Nanobody substitutions against a thioesterase domain-containing protein

A tyrosine on one of the target's helices is the landmark of this site, meeting both the framework and CDR3 of the starting nanobody. The target is a thioesterase domain-containing protein. All structures and binding effects here are computed, and none was measured in a lab.

Target sequence: MIHLRKEVTPEYLNGLGKEFLPELLNVEIVSLEEGRLTGSMEISHFHMAPNGYLHAASIIALADTCCGYGTAAHLPEGALGFTTIELKSNHLSTQRDGKILCVSTAQHIGRTTQVWDAIVTSAETGKKIAMFRCTQMILWPKN

Starting nanobody: QVQLVESGGGLVQPGRSLRLSCAASGYSISGYTMAWYRQAPGKQRELVASILAGGSTTYADSVKGRFTISRDNGKNTVYLQMNSLKPEDTAVYYCNVIWAFYWGQGTQVTVSS

Numbering is sequential along each chain, with no antibody scheme. That tyrosine is the target's Tyr12, touched by binder Tyr37, Ile98 and Phe101. The binder's CDR1 lies against target Leu80 and Pro141, and its CDR2 against target Phe20. Each variant is built on the baseline, meaning the best design so far.

The predicted effect of Y32W with S50L on binding, judged against the starting design, is an improvement. In CDR1, Tyr32 touches only target Leu80, while the larger Trp also reaches Leu139. In CDR2, Ser50 has no steady partner, while Leu rests against target Phe20. Either may help by burying more hydrophobic surface. Both carry forward.

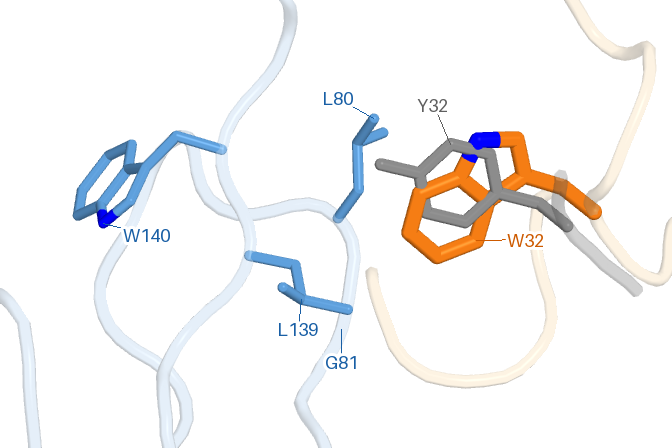
Y32W near target Leu80 and Leu139, with the old side chain gray, the new one orange and target residues blue. Only one of the repeated predictions is pictured each time, with dashes for its possible hydrogen bonds; the description keeps to bonds found in a majority of the models.

Next comes V97A with Y102Q in CDR3, and the result is a much tighter predicted binder. Ala97 settles against target Leu80, which Val only grazes. Gln102 gives up Tyr's hydrogen bonds to the backbone of target Gly78 and Ala79, and just brushes Glu77. Meanwhile binder Tyr27 gains target Pro141, Trp32 gains Trp140, and Ser28 forms a backbone-to-backbone hydrogen bond with Lys142. Trimming CDR3 may let CDR1 seat better, though neither substitution can be credited alone. This becomes the baseline.

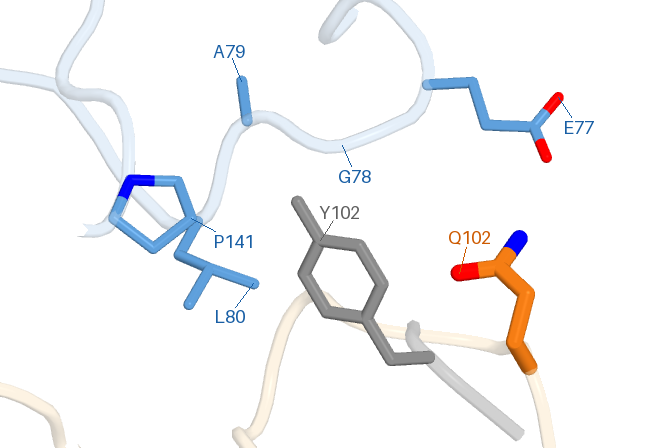
Y102Q with target Glu77, Gly78 and Ala79.

Computed affinity following L50S and A97V turns out far lower. Ser50 hardly reaches target Phe20, Val97 hardly reaches Leu80, and those new CDR1 contacts disappear. Since Trp32 and Gln102 are still present, Leu50, Ala97 or both evidently matter. The baseline stays.

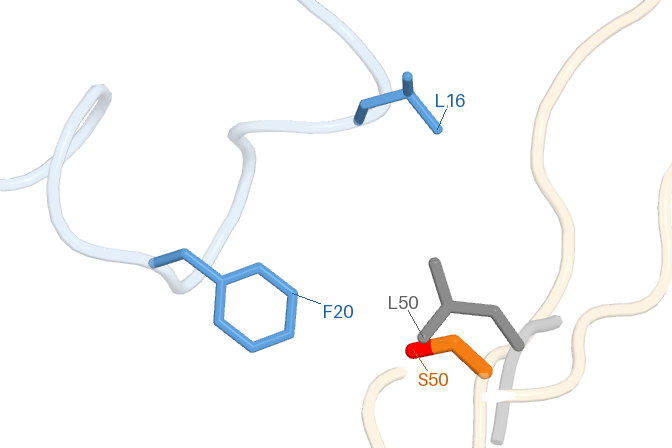
L50S beside target Leu16 and Phe20.

With Y27E and T58W, the nanobody is predicted to bind much more loosely. In the baseline, Tyr27 lies on target Leu80 and Pro141, and Thr58 on Glu19 and Phe20. No reliable pose emerges, so a charge on a hydrophobic patch and crowding by Trp are only possible explanations.

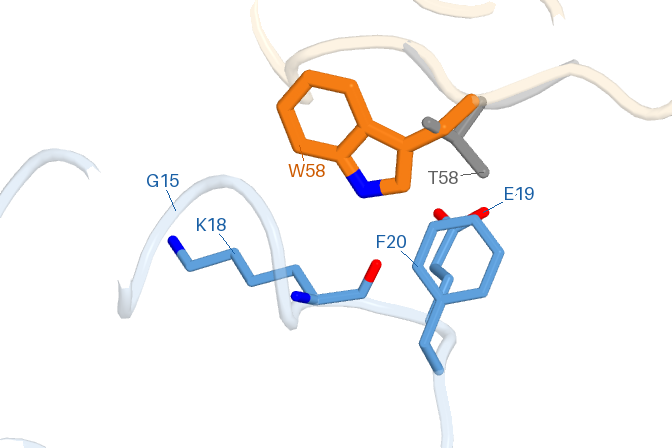
T58W laid onto the earlier design's pose, near target Glu19 and Phe20.

For the W32F and F101E variant, modelled affinity falls sharply. Phe32 keeps target Leu80 but loses Trp's reach to Leu139, Trp140 and Pro141. Glu101 forms a salt bridge with target Arg5, but abandons Phe's contacts with Glu7, Val8 and Tyr12. The charge pair apparently cannot repay the packing lost at the two positions.

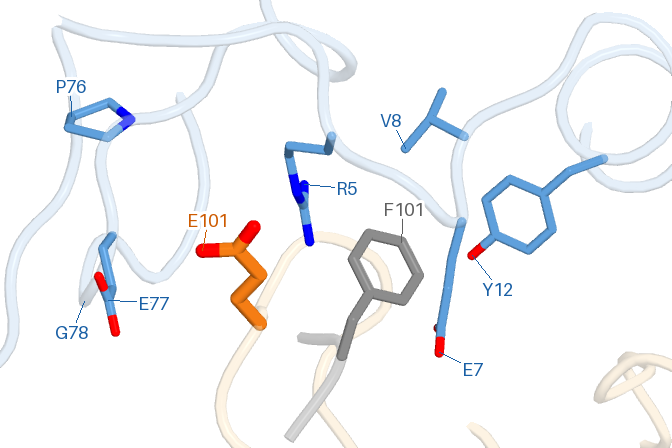
F101E among target Arg5, Glu7, Val8 and Tyr12.

Combining S28R with Q102G greatly weakens predicted affinity. Neither new residue finds a steady partner, so Ser28's bond to target Lys142 and Gln102's light touch on Glu77 both go. Arg may be unwelcome near a lysine, and Gly may loosen CDR3.

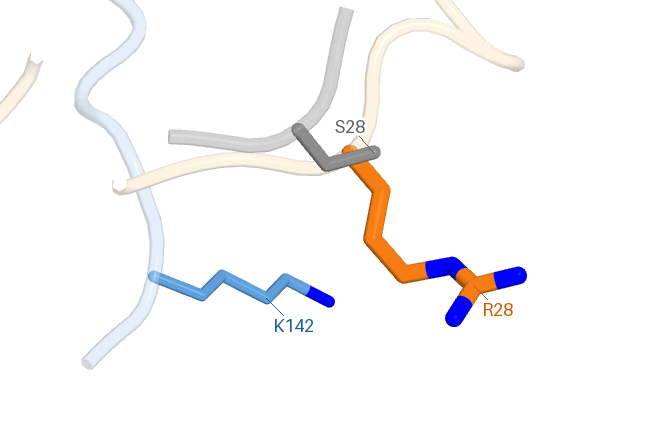
S28R with target Lys142.

The computed effect of F101N with Q102D is a large reduction in binding. Of Phe101's partners, the small, polar Asn keeps only target Arg5. Asp102 hydrogen-bonds to the backbone of target Gly78, but brings a negative charge close to Glu77. Lost packing and repulsion could both contribute.

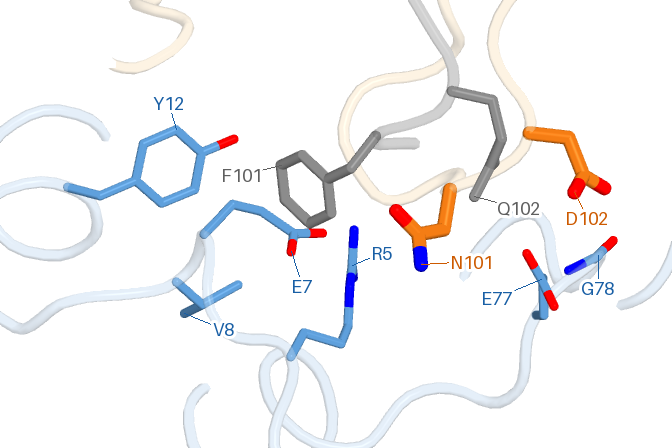
F101N and Q102D with target Arg5, Tyr12, Glu77 and Gly78.

Evaluating F101Y with Q102R gives a far looser predicted binder. Arg102 turns the glancing contact with target Glu77 into a salt bridge, but Tyr101 leaves Glu7, Val8 and Tyr12, lying against Arg5 and Glu77 instead. The added hydroxyl may fit poorly where Phe sits, and complementary charge next door does not rescue the variant.

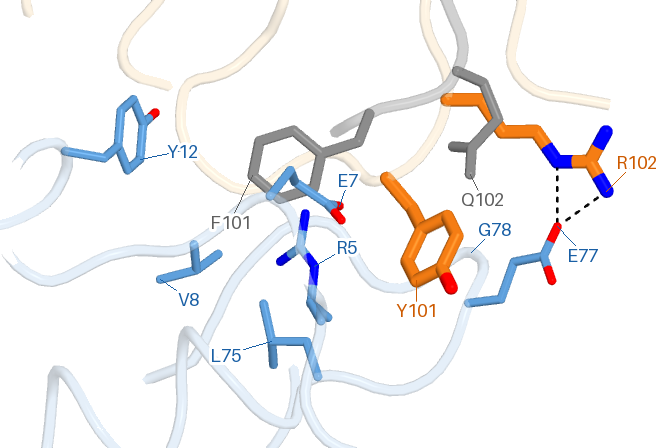
F101Y and Q102R with target Arg5, Val8, Tyr12 and Glu77.

Predicted affinity after A97I and F101L comes out much lower. Ile97 still touches target Leu80, and Leu101 keeps Phe's partners except Glu7. However, the pose shifts, and CDR1 loses the contacts that arrived with Ala97 and Gln102. The same loss accompanies Val97, which suggests that a branched side chain here pushes the binder out of place.

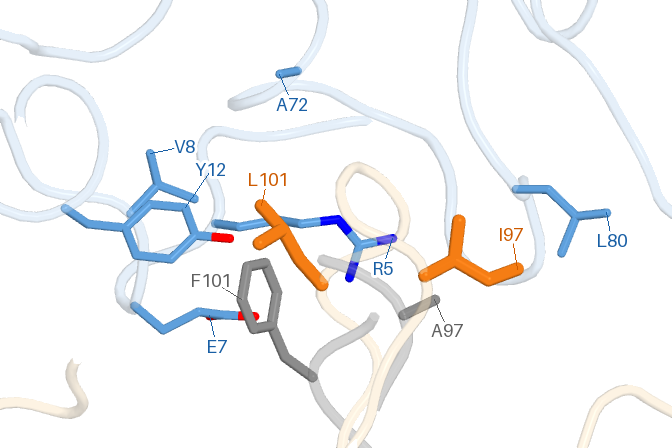
F101L and A97I with target Val8, Tyr12 and Leu80.

Given L50Y and F101W, the binder is expected to hold the target far more loosely. Larger aromatics replace the Leu on target Phe20 and the Phe beside Val8 and Tyr12. Either could be too bulky, but the model finds no trustworthy pose in which to check.

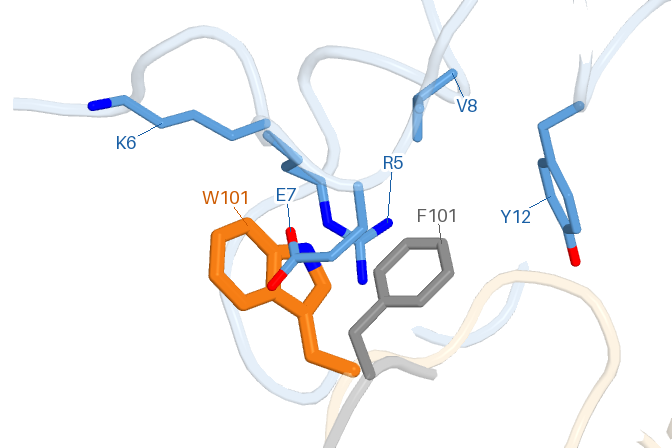
F101W laid onto the earlier design's pose, near target Arg5, Val8 and Tyr12.

For the W32Y and F101Y variant, computed affinity drops steeply. Tyr32 retains only target Leu80, just as Phe does at that position. Tyr101 again leaves Val8 and Tyr12, this time for Pro76 and Glu77, while keeping Arg5. Aromatic character alone seems insufficient at these positions.

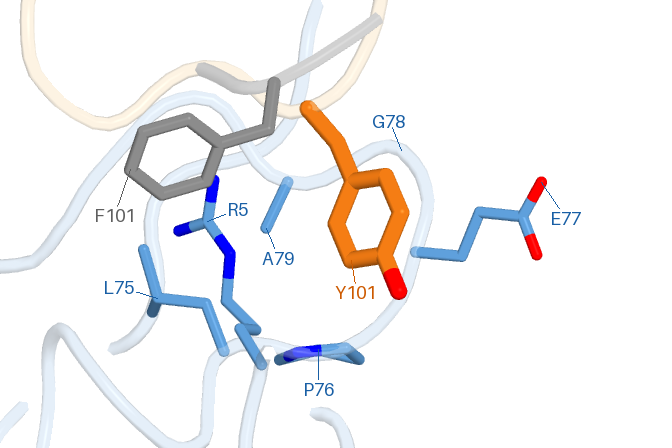
F101Y near target Arg5, Pro76 and Glu77, with the old binder laid onto the new pose.

Pairing S28H with L50Y weakens modelled affinity considerably. Rings replace the small Ser bonded to target Lys142 and the aliphatic Leu against Phe20. As in the earlier Tyr50 variant, the pose is uncertain, which casts suspicion on Tyr without clearing His.

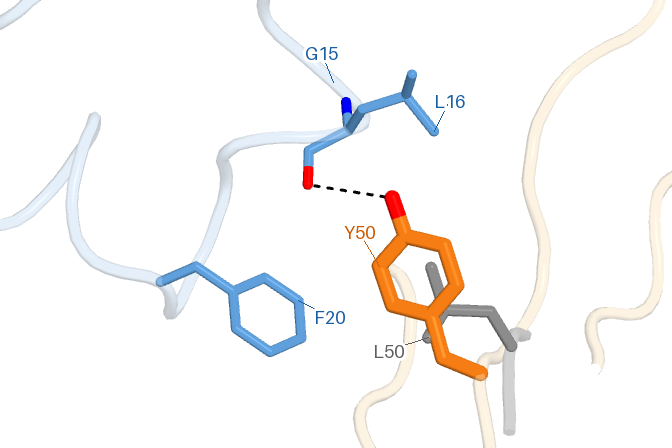
L50Y near target Leu16 and Phe20.

The effect of S28P with F101I is a large predicted loss of binding. Pro lacks a backbone NH and restricts the loop, which could disturb Ser28's bond to target Lys142. Ile lacks the flat ring that Phe lays between target Arg5 and Tyr12. With no dependable pose, both explanations are conjecture.

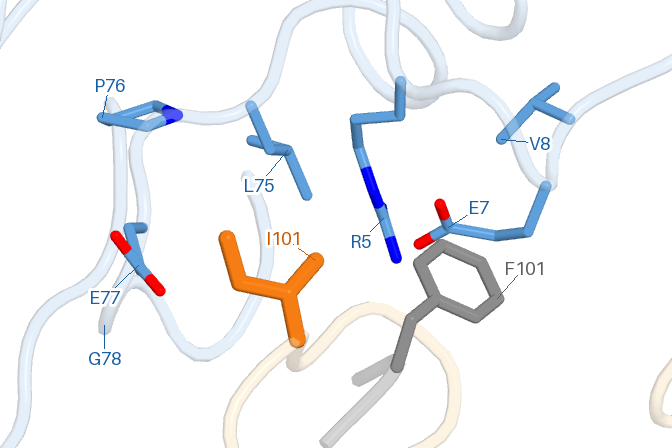
S28P is paired with F101I, the substitution drawn here with target Arg5, Glu7 and Val8.

Testing T58I with I98L yields a much weaker binder in the model. Ile58 keeps target Phe20 but loses Glu19. Leu98 keeps target Leu16 but loses the backbone hydrogen bond to Tyr12. Farther away, CDR1 lets go of target Trp140 and Lys142, so even modest changes of shape may alter how the whole binder sits.

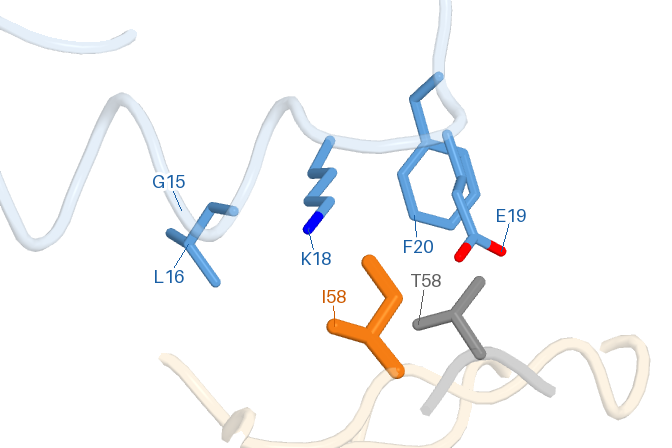
T58I beside target Glu19 and Phe20.

Expected affinity following S28T and I98F is far lower. Thr adds a methyl group at the position bonded to target Lys142, and Phe puts a ring where Ile fits against Leu16 and bonds to Tyr12. Crowding is plausible, but no convincing pose is available to show it.

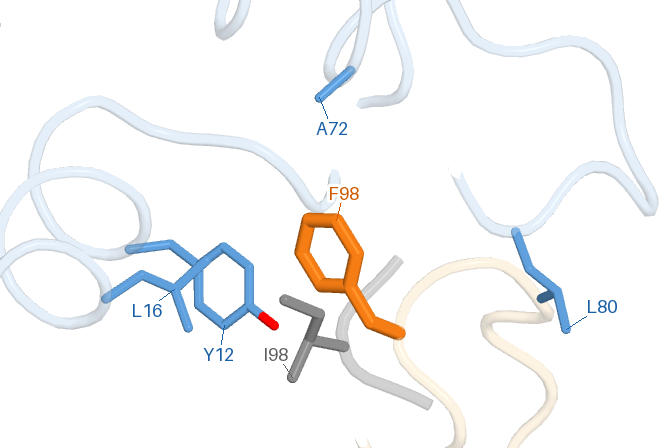
I98F laid onto the earlier design's pose, near target Tyr12 and Leu16.

With L50A and F101Y, predicted binding is much looser. Ala is probably too short to cover target Phe20 as Leu does, and Tyr101 strays from Phe's position in the earlier variants. This pose is unresolved, so contacts cannot confirm either idea.

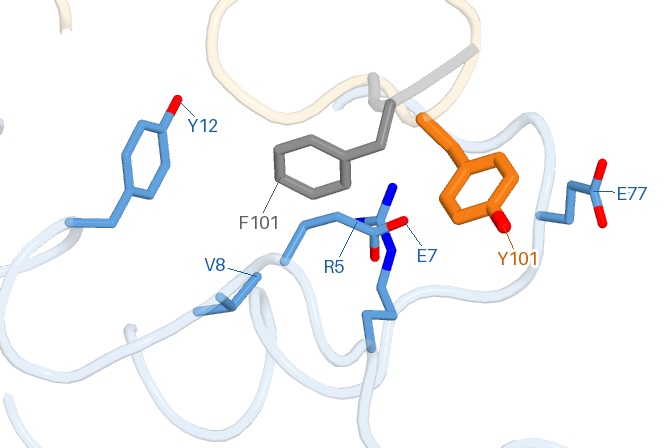
F101Y laid onto the earlier design's pose, near target Arg5, Val8 and Tyr12.

The best design overall carries Y32W, S50L, V97A and Y102Q. It is predicted to bind far better than the start, with a confidently modelled interface.

Final nanobody: QVQLVESGGGLVQPGRSLRLSCAASGYSISGWTMAWYRQAPGKQRELVALILAGGSTTYADSVKGRFTISRDNGKNTVYLQMNSLKPEDTAVYYCNAIWAFQWGQGTQVTVSS

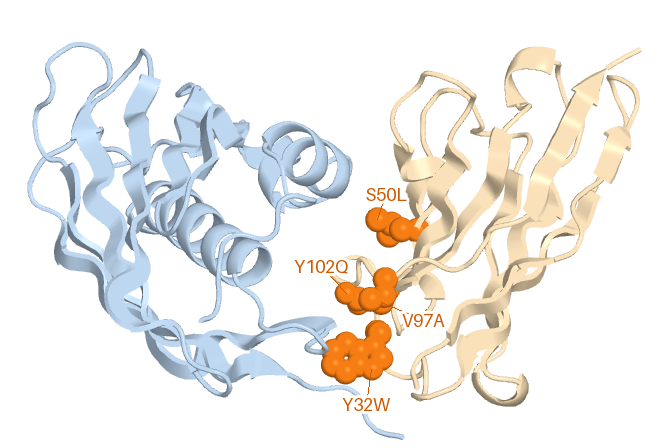
The final complex, with the target pale blue, the binder pale orange and side chains that differ from the start as orange spheres.

The predictions favor closely fitted hydrophobic contacts, though paired substitutions leave each position's share uncertain. In CDR1, that means Tyr27 and Trp32 over target Leu80 and Pro141, with a small Ser28 whose backbone meets Lys142. In CDR2, it means medium-sized Leu50 and Leu52 against target Phe20, with Thr58 alongside. CDR3 does best with a small Ala97, a branched Ile98, a neutral Gln102 and Phe101 against target Arg5, Val8 and Tyr12. Binder Trp99, nestled among the target's helical residues, Tyr37, bonded to target Tyr12, and Lys64, paired with target Glu19, also carry the interface but are never varied.

The models argue against extra bulk at binder positions 28 and 97, a smaller ring at 32, shrinking or enlarging Leu50, and trading Phe101's packing for a salt bridge. They also favor watching the whole interface, because changes in CDR2 and CDR3 repeatedly coincide with CDR1 losing its hold on the target's C-terminal loop.